Target sequence, a DUF3244 domain-containing protein from Prevotella sp. P3-122: MDIYLHFDRTFTELGGVVRTPPAPISVTQSDHVFTFAEYLAGETIEVVSDDTIVYTSIIGEDGTVVVPDDLTGDFTLVLYVGDKMYSAEVEL

Starting antibody Fv, heavy and light variable domains: VH: QVQLQESGPGLVKPSQTLSLSCTVSGGSITGSPSFWSWIRQYPGKGLEWIGYIFHNGKTKYNPSLKSRITISQHTSENQFSLKLNSVTVADTAVYYCARYKIDLRVRRTTAIWGQGTMVTVSS VL: QSVLTQPPSASGSPGQSVTISCTGTSSFDIDDKYVSWYQHHPGKAPKLIISENNKRPSGVPDRFSGSKSGNTASLTVSGLQAEDEAEYYCSSADSTEGLVFGGGTKLTVL

Backbone model:
């Protein structure tokens, strides 16, 4: 299933406005496996439940992140690229 | 409830380094997407943002102060700190720490501030 | 020096409404920025009362309202009560300045 991580303006509230927001980042989800484009290898993701970070990982060299099986339900997937934050709601 | 408390010396001599700590209770400084921030208020004047450390350790500083600022997180003490080098009487202010929390569900930032601590720079 | 201009003072009688303005500059235009408002009783922590131009955080009375038109944001306090006597600050941000605050407005309830 393809999901789109959108640029999250809330990150820039203390860092200023972005007049031309960057394009969304496409990610493929299969169950607990997220596959990013390989150029994103080494970037950080967070899985957030409400206000709490419940998982953090680095995107693998093959572009993959495997989220633990015991995380089930609705979460926010967060990706940091440089000084930007992207997010989407996901179901695990 | 998250609460923030500033601590540090009330009096600092010119040319010294001002060092302040913010102790956070009721939540972890790394447990949520948050900007852990320092802001100051001059006597009889308005507020000036100093900088922040994001929960992941990334910092951003006010350009006018950037060369003199270091903000650090101290995860084991659940604290974050401000160091301001080479102070002058112009750095006399009430110093606040604050949490600007990203609420991802509603895509908003909320803020909780400490009560402030007065710092006087004088010989 | 603040790039956000507020009147230094404002006043009103109990039960009435007061509006406090916050105006950017040509180089710090707030038309395309979010504006926040803080209430500050001296000796206490400042409190966020409006975010995103017009949104009230939970627990903020609905007699506080915010708006923005062009390069000017406004805070309106209706049904004035004695406890509304405080300093009020607008705030905004951009990538160059970071977080900025207005000079503040001392609101007096007569």
């Amino acid at each position: 299933m393809d999901i789109y991580l959108h640029f999250d303006r809330t990150f820039t509230e203390l860092g200023g406005v972005v007049r031309t927001p960057p394009a969304p980042i496409s990610v493929t989800q299969s169950d607990h496996v997220f596959t990013f484009a390989e150029y994103l290898a080494g970037e950080t993701i967070e899985v957030v439940s409400d206000d709490t970070i419940v998982y953090t990982s680095i995107i693998g060299e093959d572009g993959t992140v495997v989220v633990p099986d015991d995380l089930t339900g609705d979460f926010t997937l967060v990706l940091y690229v440089g000084d930007k934050m992207y997010s989407a709601e996901v179901e695990l | 409830q998250v609460q923030l408390q500033e601590s540090g010396p009330g009096l600092v001599k010119p040319s010294q380094t001002l060092s302040l700590s913010c102790t956070v209770s009721g939540g972890s400084i790394t447990g949520s997407p948050s900007f852990w921030s320092w802001i100051r208020q001059y006597p009889g004047k308005g507020l000036e943002w100093i900088g922040y450390i994001f929960h992941n350790g990334k910092t951003k500083y006010n350009p006018s102060l950037k060369s003199r600022i270091t903000i650090s997180q101290h995860t084991s003490e659940n604290q974050f700190s401000l160091k301001l080098n080479s102070v002058t009487v112009a750095d006399t202010a009430v110093y606040y720490c604050a949490r600007y929390k990203i609420d991802l569900r509603v895509r908003r930032t909320t803020a909780i501030w400490g009560q402030g601590t007065m710092v006087t720079v004088s010989s | 020096q603040s790039v956000l201009t507020q009147p230094p003072s404002a006043s009103g009688s109990p039960g009435q409404s007061v509006t406090i303005s916050c105006t950017g500059t040509s180089s710090f235009d707030i038309d395309d920025k979010y504006v926040s408002w803080y209430q500050h009783h001296p000796g206490k922590a400042p409190k966020l009362i409006i975010s995103e131009n017009n949104k009230r955080p939970s627990g903020v009375p609905d007699r506080f309202s915010g708006s923005k038109s062009g390069n000017t944001a406004s805070l309106t306090v209706s049904g004035l009560q004695a406890e509304d006597e405080a300093e009020y600050y607008c705030s905004s941000a951009d990538s160059t300045e970071g977080l900025v605050f207005g000079g503040g407005t001392k609101l007096t309830v007569l």

The site combined a strand surface, including Glu46, Val48, Ile53, Val78, Tyr80 and Met85, with a loop running from Phe11 to Val18 and another carrying Asp51. Numbering is sequential along each chain. Antibody residues are marked heavy or light, and unmarked residues are the target's.

All structures were modeled, so every effect on binding is a prediction rather than a measurement. Each variant was built on and compared with the reference, the best design up to that point.

## Variant 1

Heavy Y100L + I102P + R108E replaced residues that lay against Leu14, against Phe11 and Met85, and just within reach of Thr10, respectively. Predicted affinity was lower. Heavy Leu100 kept Leu14, but heavy Pro102 traded Phe11 for Thr10 and neighboring contacts loosened, possibly because proline constrained the loop.

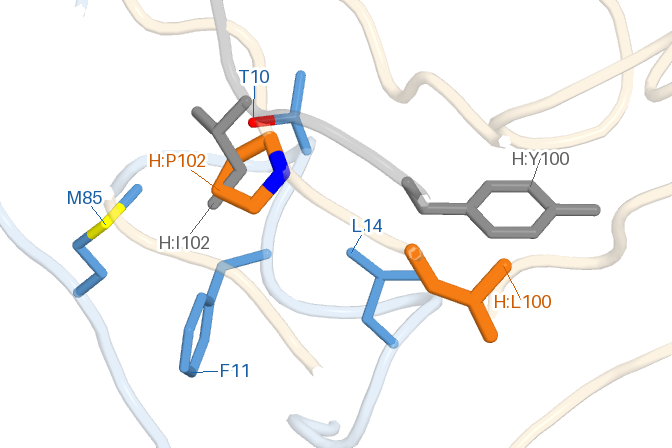
Heavy I102P and Y100L near Thr10, Phe11, Leu14 and Met85, with old side chains gray, new ones orange and target residues blue. These views use one predicted model apiece and draw its polar contacts as dashes; the discussion ignores those that don't recur across predictions.

## Variant 2

Before heavy F54N + D103Y + T109G, the phenylalanine contacted Phe11 and Tyr80, the aspartate sat near the like-charged Asp51, and the threonine hydrogen-bonded to Glu13. The predicted loss was large. Heavy Tyr103 rested on Asp51, but the aromatic contacts and the Glu13 bond disappeared, probably outweighing any relief of repulsion.

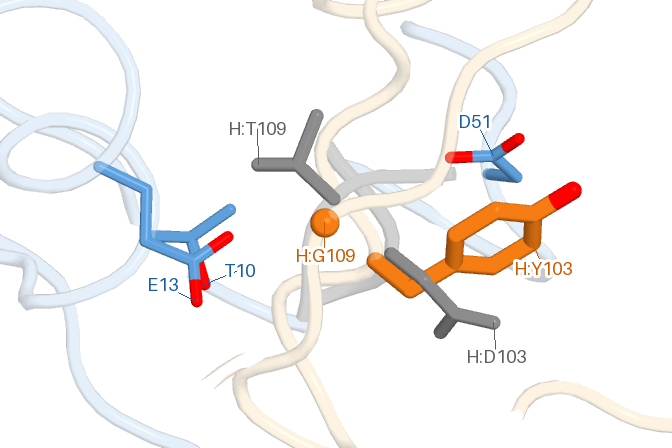
Heavy T109G and D103Y beside Thr10, Glu13 and Asp51.

## Variant 3

Heavy S32R + light K33V exchanged a serine bonded to the Asp51 backbone and a lysine touching Val17. Predicted affinity was much lower. Heavy Arg32 met Asp51 without a salt bridge, and light Val33 touched Val17 and Arg19. Heavy His55 lost packing against Glu46 and Ile53, suggesting a disturbance nearby.

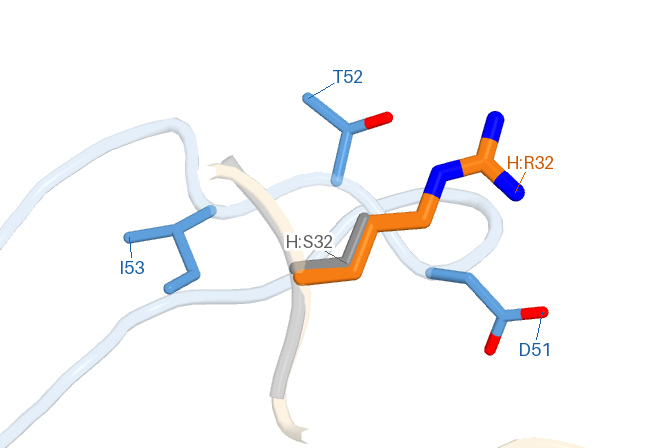
Heavy S32R with Asp51, Thr52 and Ile53.

## Variant 4

Heavy Y100L + I102P revisited the positions facing Leu14 and Phe11/Met85, this time leaving heavy Arg108. The pair was expected to hurt badly. Those contacts survived, although heavy Tyr52 left Leu14 and heavy Leu104 left Thr76. The milder loss in variant 1 suggested that heavy R108E had partly compensated, for reasons its faint contact did not reveal.

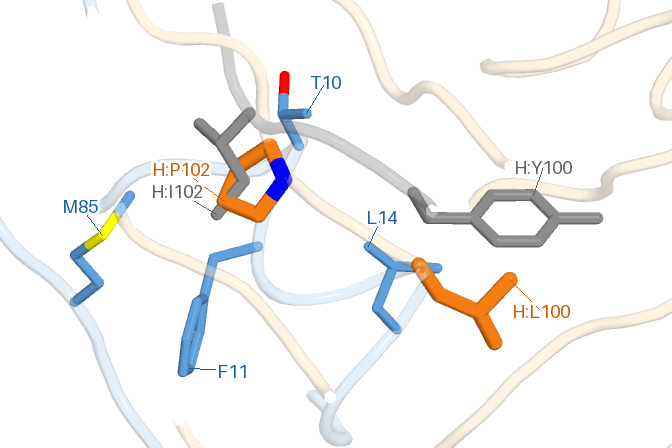
Heavy I102P and Y100L with Thr10, Phe11, Leu14 and Met85.

## Variant 5

Heavy P33Y + L104Y + light Y34L changed residues resting on Ile53, on Val48 and Thr76, and on Arg9, respectively. A large predicted loss followed. Heavy Tyr33 reached Val78, Tyr80 and Met85 instead, heavy Tyr104 kept its position's partners, and light Leu34 moved to Glu13. Two added rings may have crowded the strand surface.

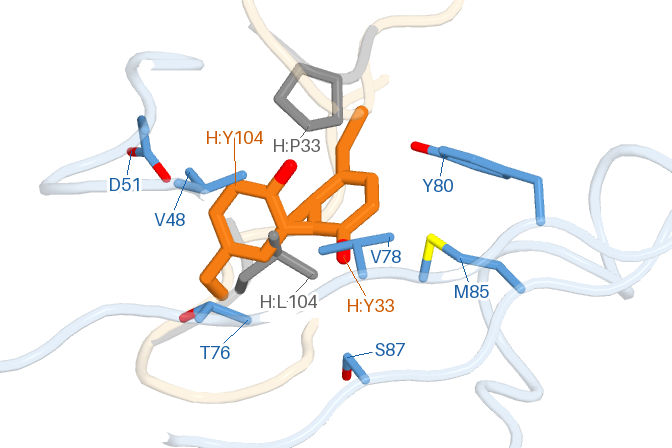
Heavy L104Y and P33Y over Val48, Thr76, Val78, Tyr80 and Met85.

## Variant 6

In heavy K58R + R107L + light D94L, the lysine had bonded to the Gly82 backbone, the arginine to Asp8 and Ser87, and the aspartate had grazed Gly15 to Val17. The combination was expected to hurt. Heavy Arg58 kept its bond, but neither leucine found firm contact. Losing the Asp8 salt bridge was a plausible cost.

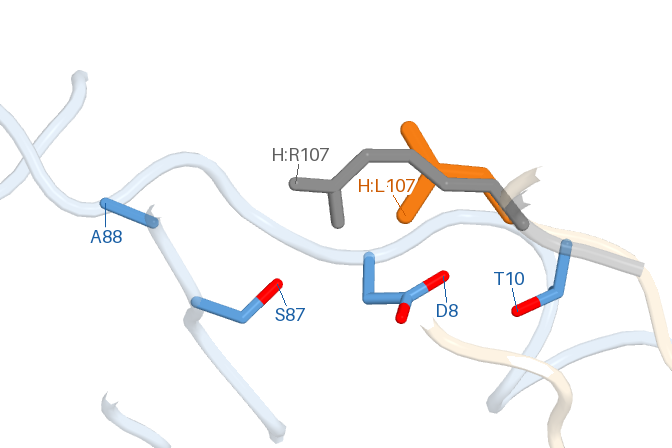
Heavy R107L near Asp8, Thr10 and Ser87.

## Variant 7

Heavy P33I + D103Q replaced the proline on Ile53 and the aspartate near Asp51. This gave a predicted gain, and the variant became the reference. Heavy Ile33 spanned Ile53, Val78 and Met85, neutral heavy Gln103 lay against Asp51, and heavy Leu104 gained a backbone hydrogen bond to Asp51. Fuller hydrophobic packing and less repulsion could both have contributed.

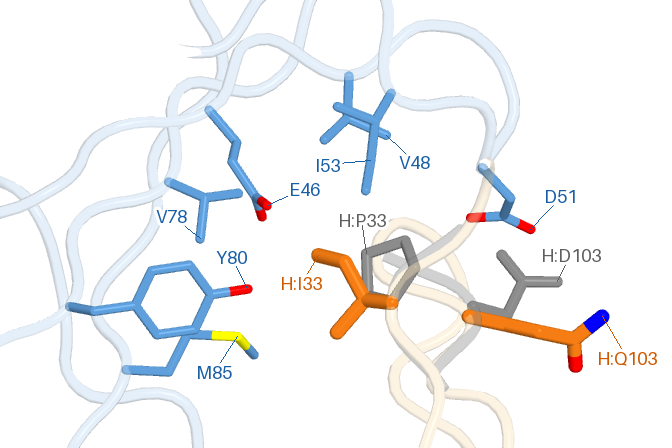
Heavy P33I and D103Q with Asp51, Ile53, Val78 and Met85.

## Variant 8

Heavy F35Y + light A93S added hydroxyls to two residues touching Leu14, the first of which also touched Phe11. Predicted affinity was essentially unchanged, and the reference stayed. Heavy Tyr35 bonded to the Phe11 backbone, but both positions lost Leu14, so the effects may have canceled.

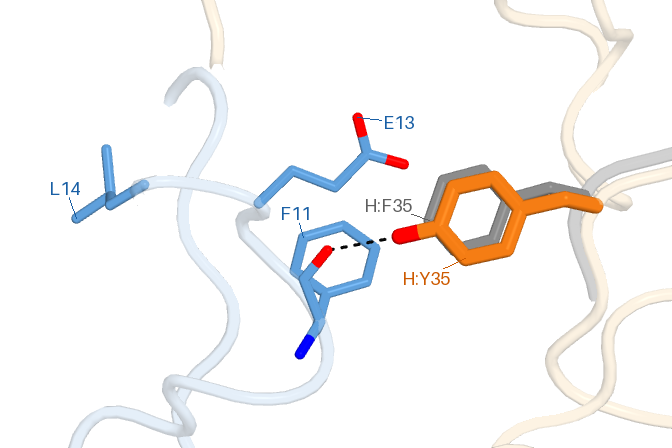
Heavy F35Y beside Phe11, Glu13 and Leu14.

## Variant 9

Heavy G31D + F35I + T109R altered a glycine paired with the Ile53 backbone, the ring on Phe11 and Leu14, and a threonine now only brushing Thr10 and Glu13. The result was a predicted loss. The backbone pairing held and heavy Arg109 reached Thr10, but heavy Ile35 made no lasting contact, probably lacking the ring's reach.

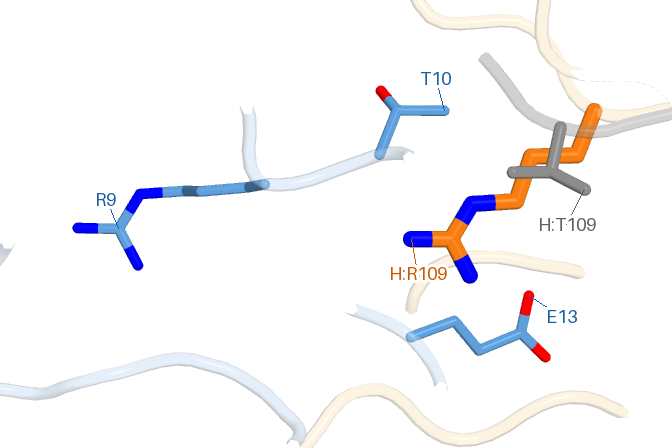
Heavy T109R near Arg9, Thr10 and Glu13.

## Variant 10

Heavy S32N + I33R + light S95E changed the isoleucine on Ile53, Val78 and Met85, along with serines skimming Asp51/Ile53 and Gly15 to Val17. Predicted affinity fell sharply. The antibody shifted, and although heavy Asn32 bonded to Thr52, heavy Arg33 lay among hydrophobic residues and light Glu95 approached Asp83. Both charges were probably poorly placed.

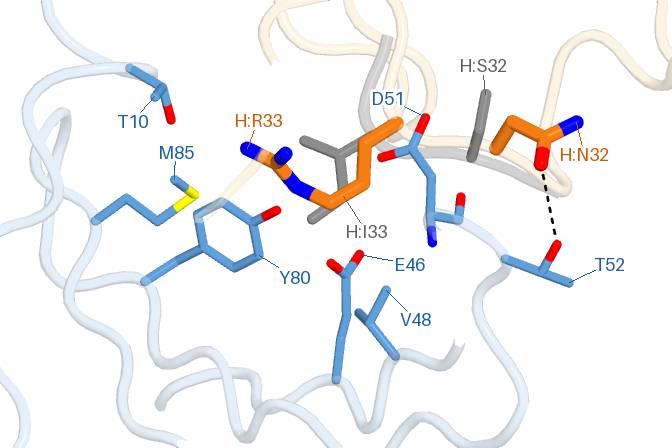
Heavy I33R and S32N with Val48, Asp51, Thr52 and Met85.

## Variant 11

Heavy F35Y + R105K + T109I replaced the ring on Phe11 and Leu14, an arginine salt-bridged to Asp50, and the threonine near Thr10 and Glu13. Predicted affinity was higher, making this the new reference. Heavy Tyr35 bonded to the Phe11 backbone while keeping Leu14, and heavy Tyr52 bonded to the Thr12 backbone. Heavy Lys105 moved to Glu89, and heavy Ile109 made only faint contact. A better hold on the loop was a likely reason, though variant 8 cautioned against crediting heavy F35Y alone.

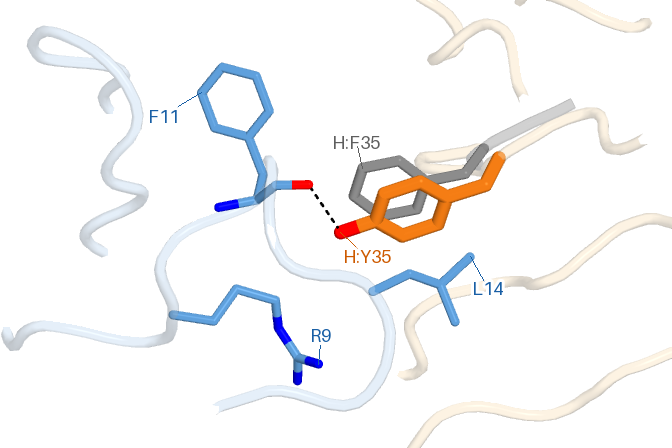
Heavy F35Y with Arg9, Phe11 and Leu14.

## Variant 12

Heavy G31T + Q103N + K105R involved the backbone partner of Ile53, a glutamine now grazing Asp51, and the lysine on Glu89. These replacements were expected to hurt. The first two contacts persisted and heavy Arg105 restored the Asp50 salt bridge, but heavy Leu104 lost Val48 and its Asp51 bond, while heavy Ile33 lost Met85. Added charge pairing apparently could not cover those losses.

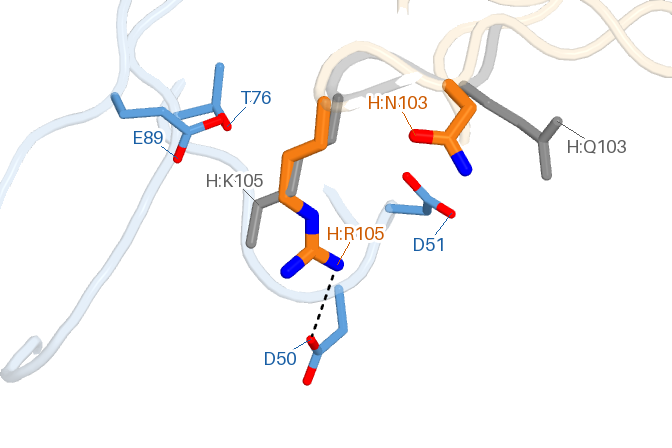
Heavy K105R and Q103N near Asp50, Asp51 and Glu89.

## Variant 13

Heavy T30A + S32D + Y35S changed two residues at the fringe of Ile53 and the tyrosine holding Phe11 and Leu14. There was a large predicted loss. Heavy Ser35 scarcely reached Phe11, and the two others remained marginal. Removing the ring and its hydrogen bond was the likeliest cause.

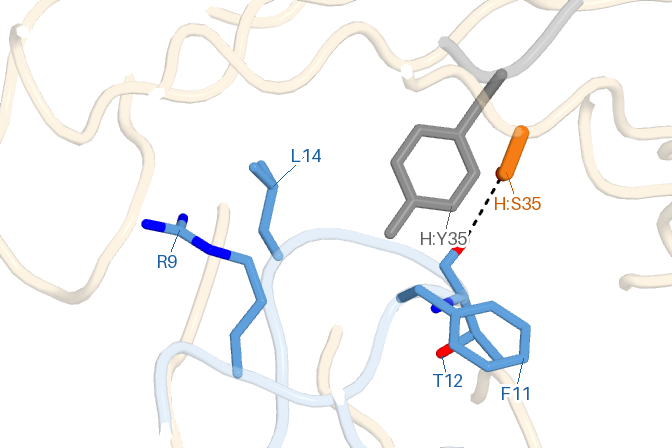
Heavy Y35S beside Phe11, Thr12 and Leu14.

## Variant 14

Heavy I33V + F54I + light D94S shrank residues lying on Ile53 and Met85, on Phe11 and Tyr80, and loosely by Glu13 and Val17. Predicted affinity was far lower. The binding position shifted, heavy Val33 kept only Ile53, heavy Ile54 lost both partners, and light Ser94 stayed peripheral. The hydrophobic center was probably underfilled.

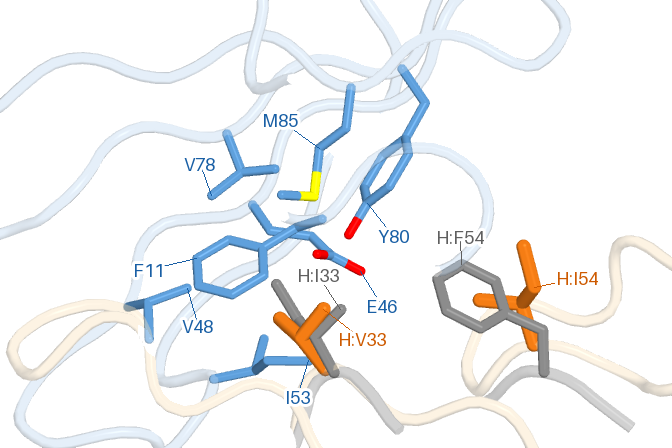
Heavy I33V and F54I with Phe11, Ile53, Tyr80 and Met85.

## Variant 15

Heavy S32Y + S37Y + R107E replaced residues making only glancing contact with Asp51/Ile53, Leu14 and Asp8/Arg9, respectively. The set was expected to hurt. The tyrosines settled against Asp51/Thr52 and Leu14, but heavy Glu107 sat near Asp8 and heavy Tyr52 lost its Thr12 bond. Repulsion may have offset the added packing.

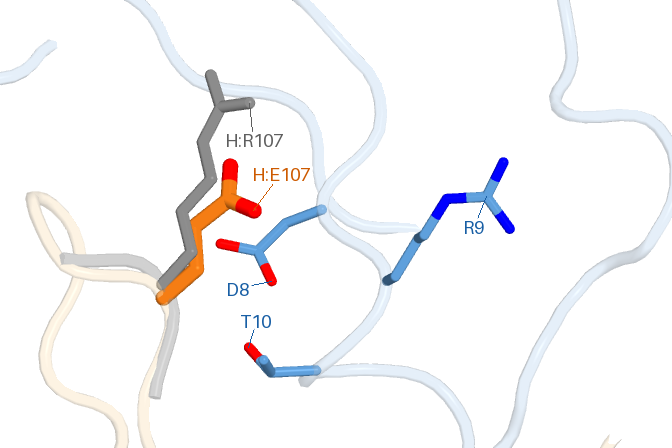
Heavy R107E near Asp8, Arg9 and Thr10.

## Variant 16

Heavy S32W + H55V + N56M exchanged the serine near Asp51, a histidine bonded to Glu46 and touching Ile53, and an asparagine brushing Phe11. Predicted affinity dropped. The antibody sat differently, with heavy Val55 on Thr44, Glu46 and Tyr80, heavy Met56 on Thr44, Thr56 and Ile58, and heavy Trp32 hardly engaged. This packing apparently did not repay the lost Glu46 and Thr12 hydrogen bonds.

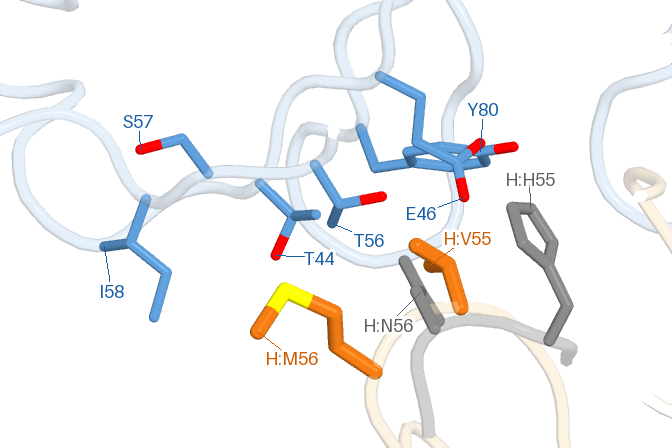
Heavy H55V and N56M with Thr44, Glu46, Thr56, Ile58 and Tyr80, the old binder overlaid on the new pose.

## Variant 17

Heavy G31H + F54Y + light D32S changed the backbone partner of Ile53, the ring on Phe11 and Tyr80, and a residue now paired with the Val18 backbone. The predicted loss was large. Heavy His31 kept its pairing, but heavy Tyr54 lost Tyr80 and light Ser32 traded the Val18 bond for contact with Val17. The extra hydroxyl may have fitted poorly.

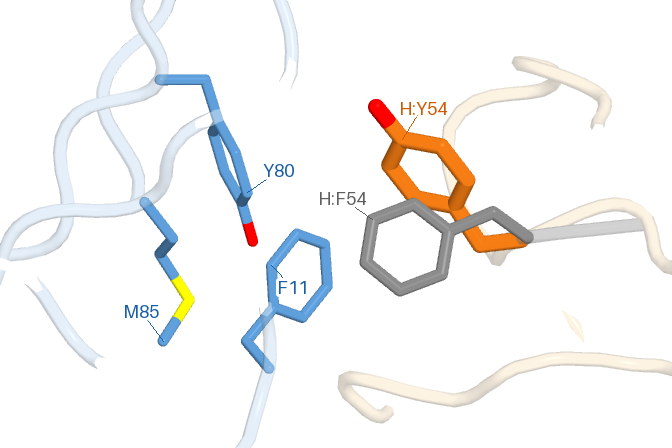
Heavy F54Y with Phe11, Tyr80 and Met85.

## Variant 18

Before heavy Y100S + I102F + light Y34R, these positions touched Leu14, Arg9/Met85 and Gly15/Gly16/Val18, the last with a backbone bond to Gly16. Predicted affinity was lower. Heavy Ser100 lost contact, heavy Phe102 moved to Thr10, and light Arg34 turned to Arg9 and Glu13. Bonds to the Phe11 and Thr12 backbone also vanished, suggesting a looser hold on the loop.

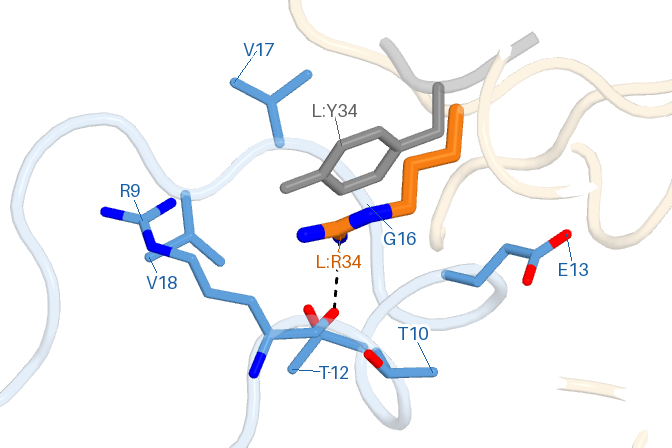
Light Y34R near Arg9, Glu13, Gly16 and Val18.

## The resulting design

Variant 11 was best overall, carrying heavy P33I + F35Y + D103Q + R105K + T109I. Its predicted affinity was much higher than the starting antibody's, and its interface was modeled confidently.

Final sequence: VH: QVQLQESGPGLVKPSQTLSLSCTVSGGSITGSISYWSWIRQYPGKGLEWIGYIFHNGKTKYNPSLKSRITISQHTSENQFSLKLNSVTVADTAVYYCARYKIQLKVRRITAIWGQGTMVTVSS VL: QSVLTQPPSASGSPGQSVTISCTGTSSFDIDDKYVSWYQHHPGKAPKLIISENNKRPSGVPDRFSGSKSGNTASLTVSGLQAEDEAEYYCSSADSTEGLVFGGGTKLTVL

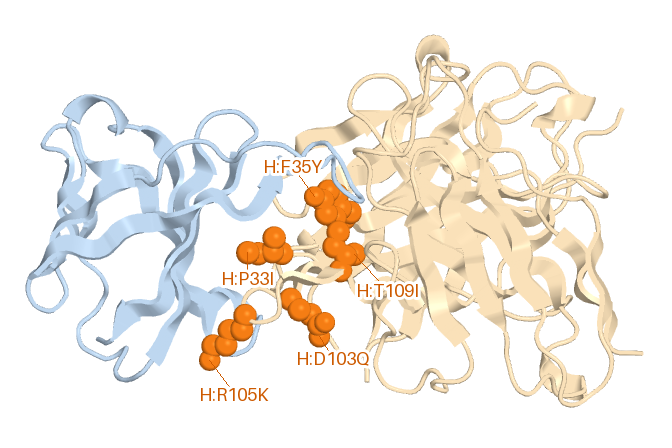
The whole final complex, target pale blue and binder pale orange, with side chains that differ from the start as orange spheres.

## What the target wants

The predictions favored rings around Phe11 and Leu14: tyrosines at heavy 35, 52 and 100, the first two bonding to the loop backbone, and phenylalanine at heavy 54, also reaching Tyr80. On the strands they favored aliphatic side chains, with heavy Ile33 and Ile102 meeting Met85 and heavy Leu104 covering Val48, Thr76 and Val78. Heavy His55 bonded to Glu46, while heavy Gly31, light Asp32 and light Tyr34 supplied backbone pairing. Neutral heavy Gln103 appeared to suit Asp51.

The predictions disfavored variants that removed those rings, put proline at heavy 102, placed charge on the hydrophobic patch, or brought acids near Asp8 or Asp83. Because replacements came in groups, these preferences remained inferences about individual positions.